Changes to a nanobody against a virion protein

The target is a virion protein, or possibly one domain of it: MVELGYFSKTWVVDVTAASDVFANPGNGQTFMLRADRKIHIARSVDNNAEATTGDCLLLADEPASFAMEVGGSIAFILADGETDGKIFITQVN

The starting nanobody, numbered sequentially along its chain: QVQLQESGGGLVQPGGSLRLSCAASGSIFLDTLVGWYRQVPGKERELVATILGDDDTHFADSARGRFTISRGNAKNTVYLQMNNLKPEDTAVYYCWSGRVDSGRRGTWGQGTQVTVSS

The two are predicted to dock like this:
Amino acid sequence: MVELGYFSKTWVVDVTAASDVFANPGNGQTFMLRADRKIHIARSVDNNAEATTGDCLLLADEPASFAMEVGGSIAFILADGETDGKIFITQVN
Amino acid sequence: QVQLQESGGGLVQPGGSLRLSCAASGSIFLDTLVGWYRQVPGKERELVATILGDDDTHFADSARGRFTISRGNAKNTVYLQMNNLKPEDTAVYYCWSGRVDSGRRGTWGQGTQVTVSS
């Protein structure tokens, strides 16, 4: 279990029915993600990623950890039937 | 909408230096991530360096130790100083800018050619 005192920054990002991205602010970082809605996510090697409802599903309030590649991004979109919500992305040092 | 203009590319001999500039028109680089990427035809675009804010910088392994990235005094320009250039640095260099947390795709510049050839 990672101690929360090591987190350096959290971004709060809107998630809607339109795909959008969270861009890696640095090189080879680990992030924790939690959304307050069901969402789909996809990783990309650059900032052109698109998420679709065929991509990986994350349930509401279920945290996930991931690493982003250099120059990469994570794309996200609401799951079908969801209303607009928030994604909380925390950089883990 | 922000438009980005790269400049400073050209032909240089191995071991030489170039300074690339990325100038934003119509807005300020406040709270944005700015990155330099490069692309060789037929290959994926790859990150070279990023800057967030005034001094939060990161570099790809191929650039670390040879390249530096900085913002200009007016904060509408970002520079990539490239030293000790090698033939494998030959590529079209693109500037990209976007908010990390905006949830929107950023903006790409049109690119500037860098050619390192003896």
């Amino acid at each position: 279990m990672v101690e929360l005192g090591y987190f350096s920054k959290t971004w709060v990002v809107d998630v809607t029915a339109a795909s959008d991205v969270f861009a890696n602010p640095g090189n080879g970082q680990t992030f924790m993600l939690r959304a307050d809605r069901k969402i789909h996510i996809a990783r990309s090697v650059d900032n052109n990623a698109e998420a679709t409802t065929g991509d990986c599903l994350l349930l509401a309030d279920e945290p996930a950890s991931f690493a982003m590649e250099v120059g990469g991004s994570i794309a996200f979109i609401l799951a079908d039937g969801e209303t607009d919500g928030k994604i909380f992305i925390t950089q883990v040092n | 909408q922000v438009q980005l203009q790269e400049s400073g590319g050209g032909l240089v001999q191995p071991g030489g230096s170039l300074r690339l500039s990325c100038a934003a028109s119509g807005s300020i680089f406040l709270d944005t991530l700015v990155g330099w990427y490069r692309q060789v035809p037929g290959k994926e675009r790859e990150l070279v360096a990023t800057i967030l804010g005034d001094d939060d910088t990161h570099f790809a392994d191929s650039a670390r130790g040879r390249f530096t990235i900085s913002r200009g005094n007016a904060k509408n320009t970002v520079y990539l100083q490239m030293n000790n250039l090698k033939p494998e640095d030959t590529a079209v260099y693109y500037c990209w800018s976007g908010r990390v947390d905006s949830g929107r795709r950023g903006t790409w510049g049109q690119g500037t050619q860098v050619t390192v050839s003896s």

All structures and all shifts in binding described here come from prediction, not measurement.

Round 1 makes H58F in CDR2, and the design comes out behind the start in the prediction. The histidine rests against target loop residues G26 and N27, whereas the phenylalanine variant cannot be placed reliably on the target. This polar loop may prefer a ring that can form hydrogen bonds. The start remains the baseline.

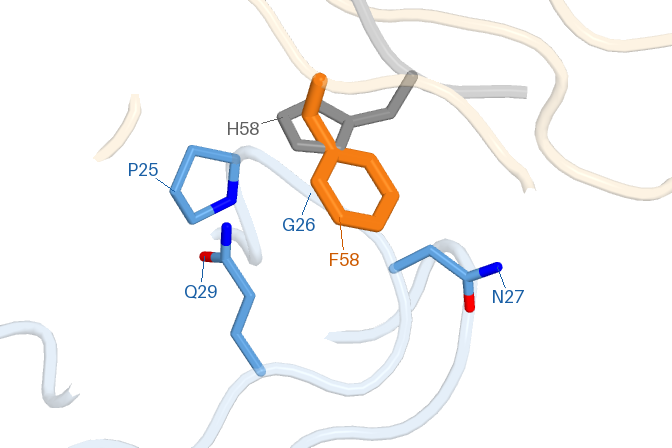
H58F beside target P25, G26, N27 and Q29, with the old side chain in gray, the new one in orange and target residues in blue. In every panel, a dashed line is a polar contact in that particular model; the text follows the consensus of the predictions, so the two can differ.

Round 2 tries V100L in CDR3, which scores below the baseline. The valine sits against a hydrophobic patch formed by target W11, F22 and P25. Leucine is also hydrophobic, but it reaches farther and branches later, and it leaves the binding mode uncertain. Shape probably matters here, and the valine stays.

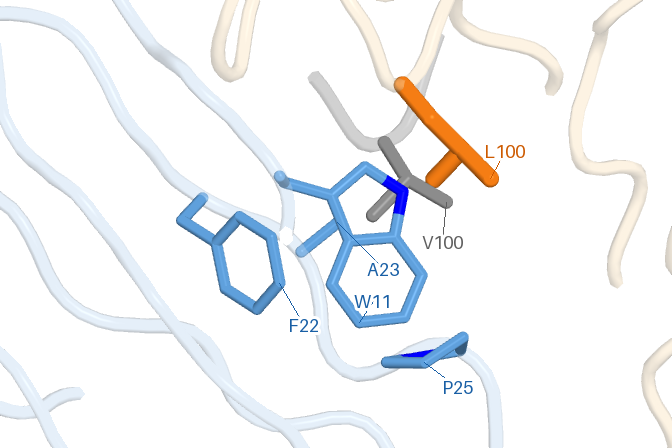
V100L, laid onto the earlier design's pose, with target W11, F22, A23 and P25.

Round 3 combines L30I/L52F/D101E, and the modelled interface improves. Position 30 in CDR1 makes no lasting contact with either side chain. In CDR2, L52 only grazes target P25, while F52 lies against both P25 and W11, partners well suited to an aromatic ring. In CDR3, the longer E101 touches target V13 where D101 touched W11.

Elsewhere, binder L33 gains contact with target A23, framework Y37 hydrogen-bonds to the backbone of target G71, and the binder's G103 backbone hydrogen-bonds to target D20. The changes arrive together, so none can be credited alone. All three enter the baseline.

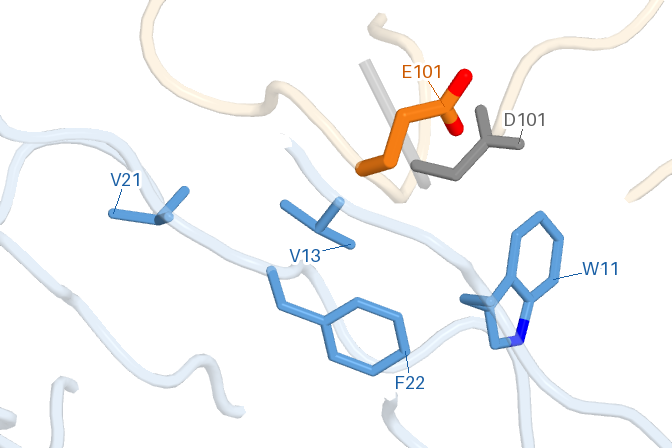
D101E with target W11, V13, V21 and F22.

Round 4 introduces S102R in CDR3, and predicted binding is much weaker. The serine only brushes target D20 and V21. Arginine might in principle pair with D20, but no dependable pose emerges. Its bulk may disturb the way CDR3 lies along the target, and the change is dropped.

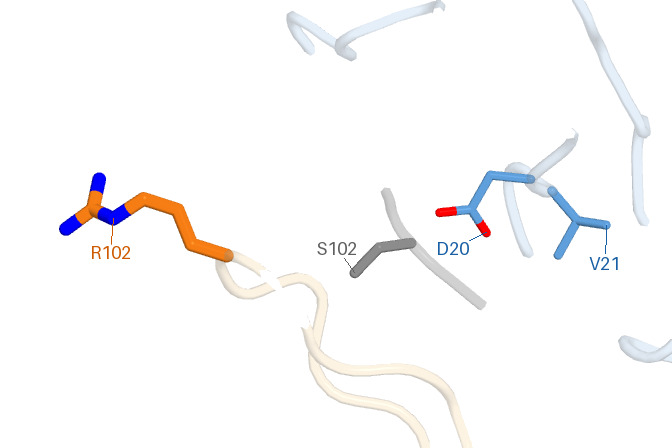
S102R, laid onto the earlier design's pose, with target D20 and V21.

Round 5 tests V100M, which ranks far lower than the baseline. Besides covering target W11, F22 and P25, the baseline's V100 makes a backbone-to-backbone hydrogen bond with target A23. With methionine the complex is poorly defined. A longer side chain plausibly cannot fit while the two backbones stay so close.

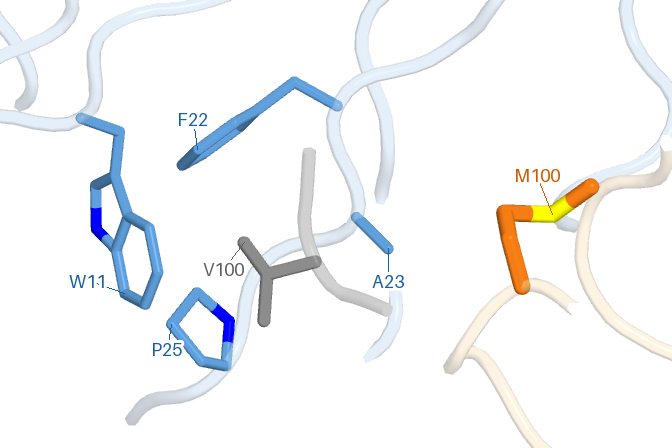
V100M, laid onto the earlier design's pose, with target W11, F22, A23 and P25.

With V100I in round 6, the modelled interface deteriorates sharply. Isoleucine keeps valine's branching next to the backbone and adds just one carbon, yet it too yields no trustworthy pose. The site against target W11, F22 and P25 appears to have almost no spare room, so V100 is retained.

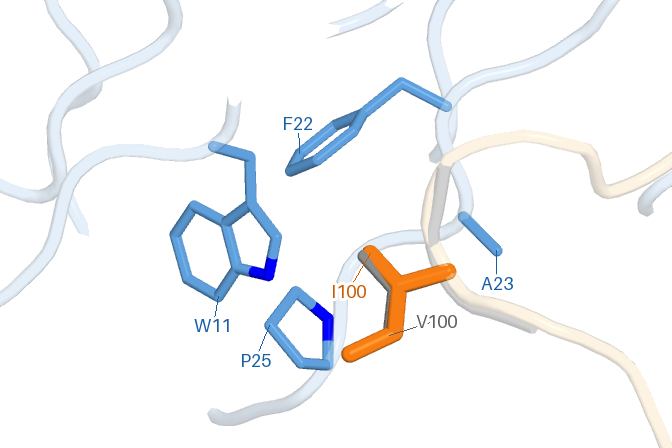
V100I with target W11, F22, A23 and P25.

Round 7 makes R105Q in CDR3, and the design scores above the baseline. Both side chains have only a glancing contact with target D20. The change removes a positive charge at the edge of the interface, but the contacts do not explain the gain. Q105 is carried forward.

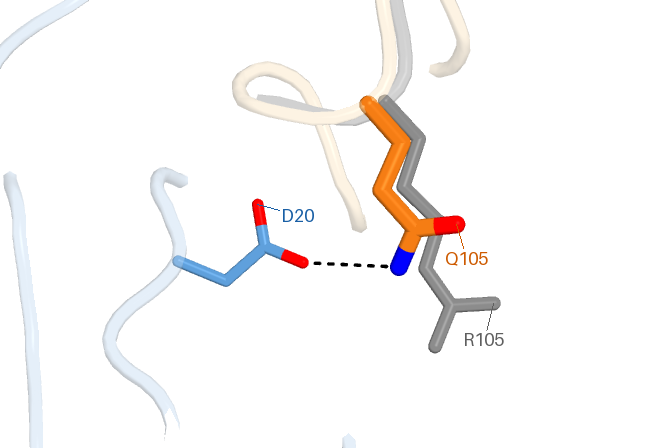
R105Q with target D20.

Round 8 applies V100L to the updated baseline, and it comes out far behind in the prediction. Valine's fit against target W11, F22 and P25 and its backbone bond to A23 again give way to an uncertain placement. The changes adopted since round 2 have not made leucine acceptable.

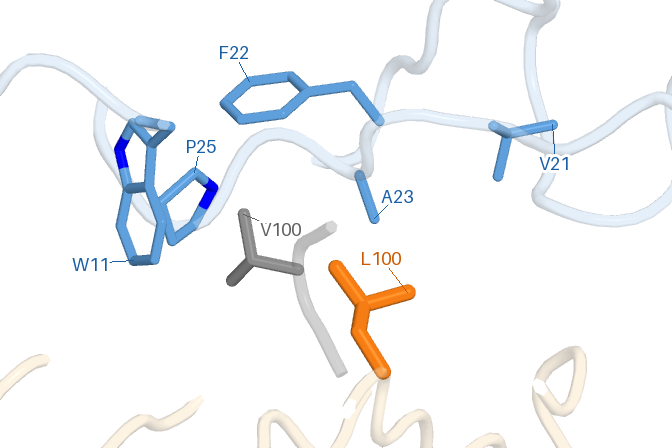
V100L, laid onto the earlier design's pose, with target W11, V21, F22, A23 and P25.

Round 9 brings H58T, for which predicted binding is far weaker. In this baseline the histidine touches target G26, N27 and V70 and hydrogen-bonds to the N27 backbone. Threonine still meets G26 and N27 but loses V70 and the hydrogen bond, while binder F52 loses target W11. Taken with round 1, this suggests that the position needs both the reach and the polarity of histidine, which stays.

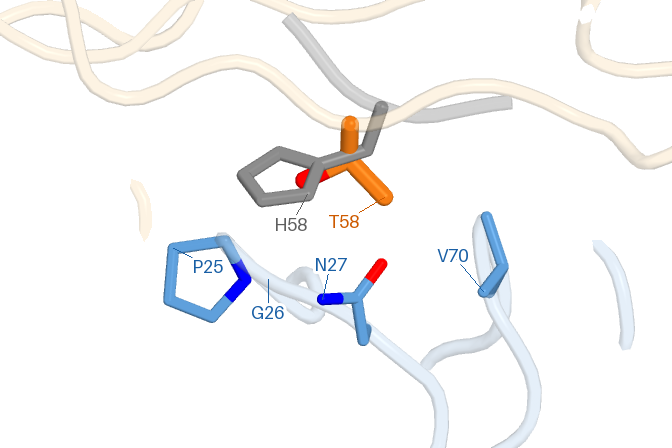
H58T with target P25, G26, N27 and V70.

In round 10, F59H in CDR2 ranks much lower. The phenylalanine only skims target V70, and the histidine holds no persistent contact, although binder D56 gains a hydrogen bond to target N27. These small differences do not account for so large a drop. F59 may support the nanobody's own structure around H58, and it is kept.

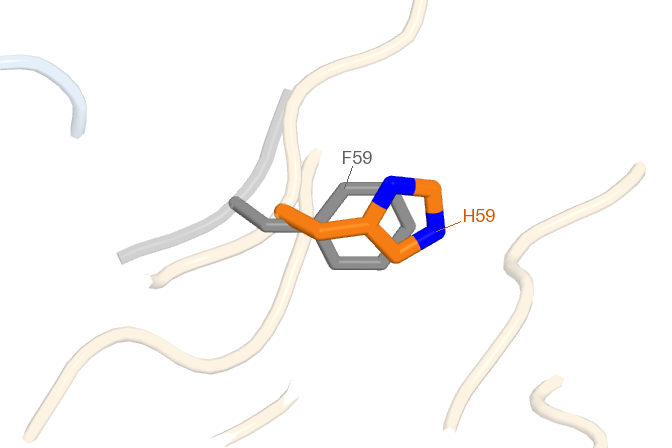
F59H, with no target residue near enough to be drawn.

Round 11 tries G103D in CDR3, and it scores far below the baseline. The glycine works through its backbone, hydrogen-bonding to target D20 and to the backbone of V21. The aspartate variant finds no convincing pose. A carboxylate here would probably be crowded and repelled by D20, and the change is discarded.

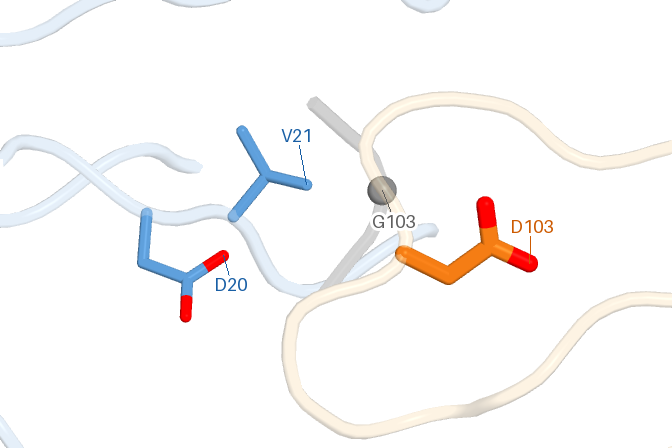
G103D with target D20 and V21.

Round 12 makes G103A, and predicted binding is stronger. Alanine preserves glycine's backbone bonds to target D20 and V21, and adds contact with V21 and N47. Its neighbor R104 also gains contact with target N48. Against that, binder L33 loses target A23, Y37 loses its bond to the target G71 backbone, and W108 loses one to target N48. A methyl group seems to fill a small space without aspartate's bulk or charge, and it may also stiffen the loop. A103 joins the baseline.

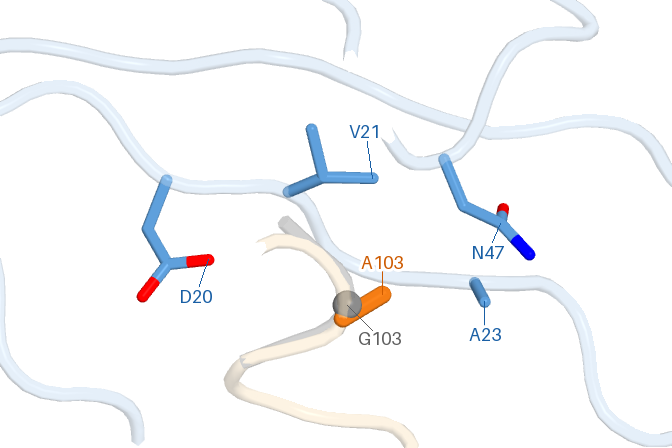
G103A with target D20, V21, A23 and N47.

With S102D in round 13, the design falls far behind in the prediction. Like serine, aspartate hardly meets target D20 and V21, but its neighbors suffer: binder A103 loses its backbone bond to D20, and R104 loses its packing against target N48 and A49. Repulsion from D20 could contribute. Since arginine also fares badly here, the broader inference is that this position prefers something small and uncharged, and serine remains.

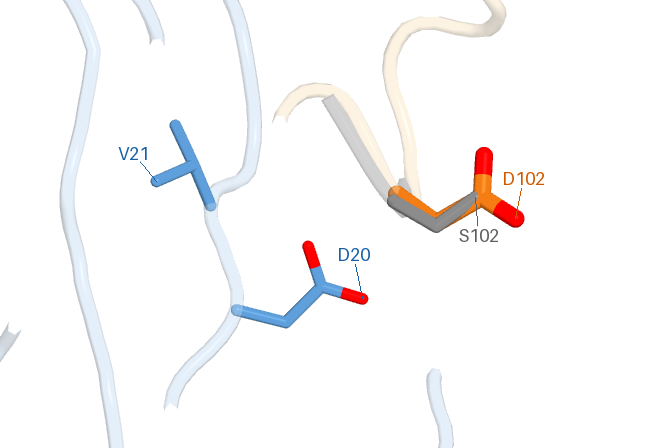
S102D with target D20 and V21.

Round 14 combines L33F/E101R/S102R, and the modelled interface deteriorates markedly. In the baseline, CDR1 residue L33 rests on target P25, E101 touches target V13, and S102 lies lightly by target D20 and V21. With all three enlarged and the charge at 101 reversed, the nanobody has no well-defined placement. S102R was damaging alone in round 4 and may be enough to explain this, so the other two cannot be judged. None is kept.

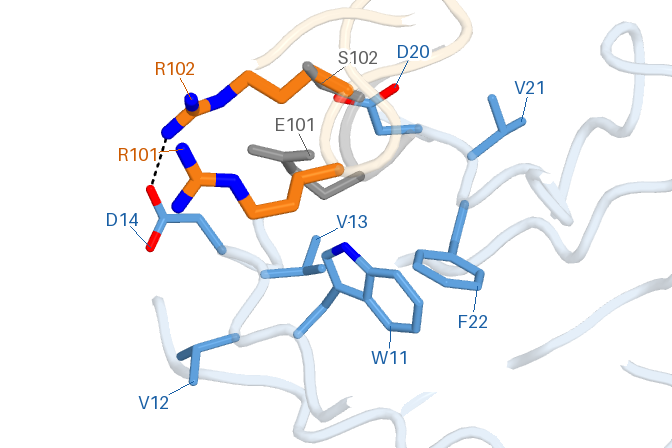
E101R and S102R with target W11, V12, V13, D14, D20, V21 and F22.

Round 15 tests R104F in CDR3, which ranks lower than the baseline. The arginine lies along target D20, V21, N48 and A49 and hydrogen-bonds to the backbones of S19, N48 and A49. Phenylalanine keeps the bond from its own backbone to D20 and much of the packing, exchanging A49 for E50. It cannot replace the other hydrogen bonds, which likely explains the loss. R104 stays.

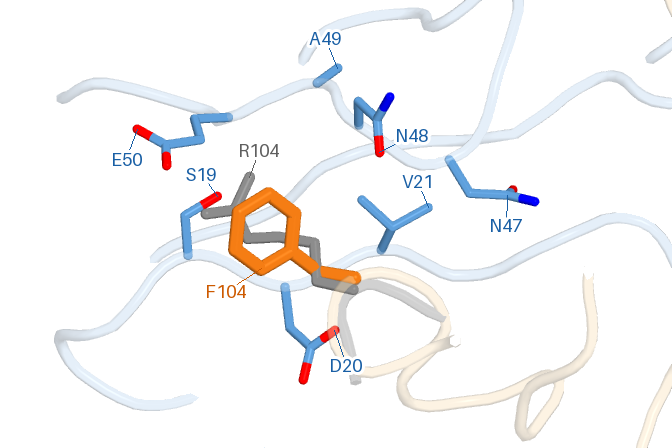
R104F with target S19, D20, V21, N47, N48, A49 and E50.

Round 16 makes H58R/V100G/A103G and scores far below the baseline. It replaces the histidine that now bonds to both the side chain and backbone of target N27, strips away the valine side chain on target W11, F22 and P25, and removes the methyl against target V21 and N47. No reliable pose results. Round 12 favors alanine over glycine at 103, but the shares of this large loss cannot be separated. The baseline is unchanged.

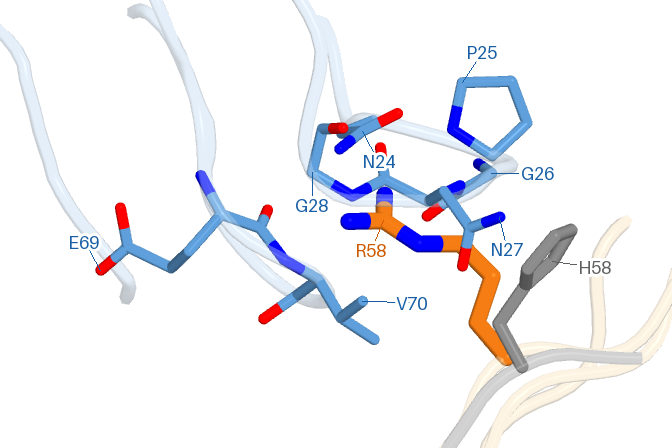
H58R, laid onto the earlier design's pose, with target N24, P25, G26, N27, G28, E69 and V70.

Round 17 introduces L33D in CDR1, and predicted binding is much weaker. Leucine gives target P25 a nonpolar partner, while aspartate leaves the complex unresolved. Burying a charge against the proline ring is probably costly, and L33 is retained.

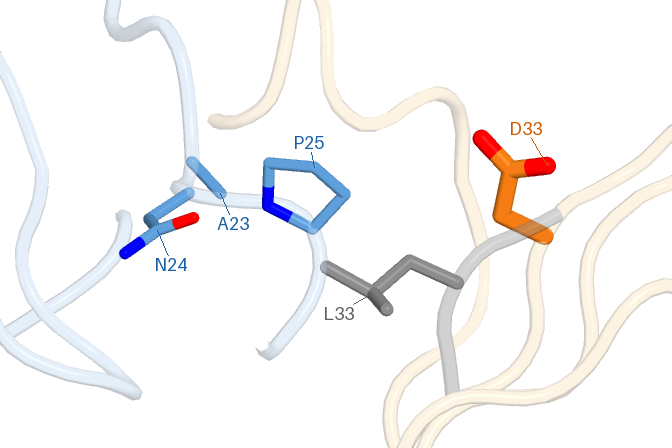
L33D with target A23, N24 and P25.

The best design is the baseline set in round 12, which carries L30I/L52F/D101E/G103A/R105Q. It ranks far higher than the start, and its interface is predicted with confidence.

Its sequence is: QVQLQESGGGLVQPGGSLRLSCAASGSIFIDTLVGWYRQVPGKERELVATIFGDDDTHFADSARGRFTISRGNAKNTVYLQMNNLKPEDTAVYYCWSGRVESARQGTWGQGTQVTVSS

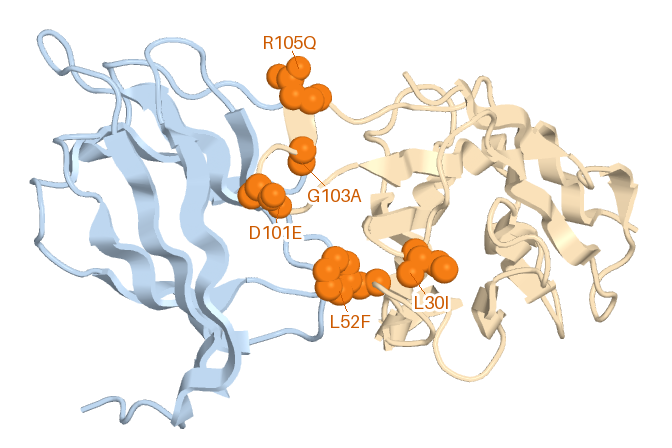
The whole final complex, with the target in pale blue, the binder in pale orange and side chains that differ from the start as orange spheres.

Against this target, the predictions favor a close hydrophobic fit around W11, F22 and P25. Binder V100 is central, with its backbone paired to target A23, and leucine, isoleucine and methionine all do worse. Binder L33 and F52 add nonpolar cover on P25, and E101 reaches target V13, though F52 and E101 were only introduced as part of a group.

Along target D20 and V21, the predictions favor a CDR3 that can bring its backbone close: a small neutral serine at 102, alanine at 103, and an arginine at 104 that bonds to the target backbone at S19, N48 and A49. Glutamine is preferred to arginine at 105 for unclear reasons. At target G26, N27 and V70, the preferred partner is binder H58, a ring that can hydrogen-bond, with F59 kept beside it. Binder Y37 and W96 on target N47, and binder L47 on target V70 and G71, complete the interface but were never varied.

The predictions argue against extra bulk at binder position 100, aspartate at 33, 102 or 103, arginine at 102, and giving up the hydrogen-bonding side chains of H58 and R104.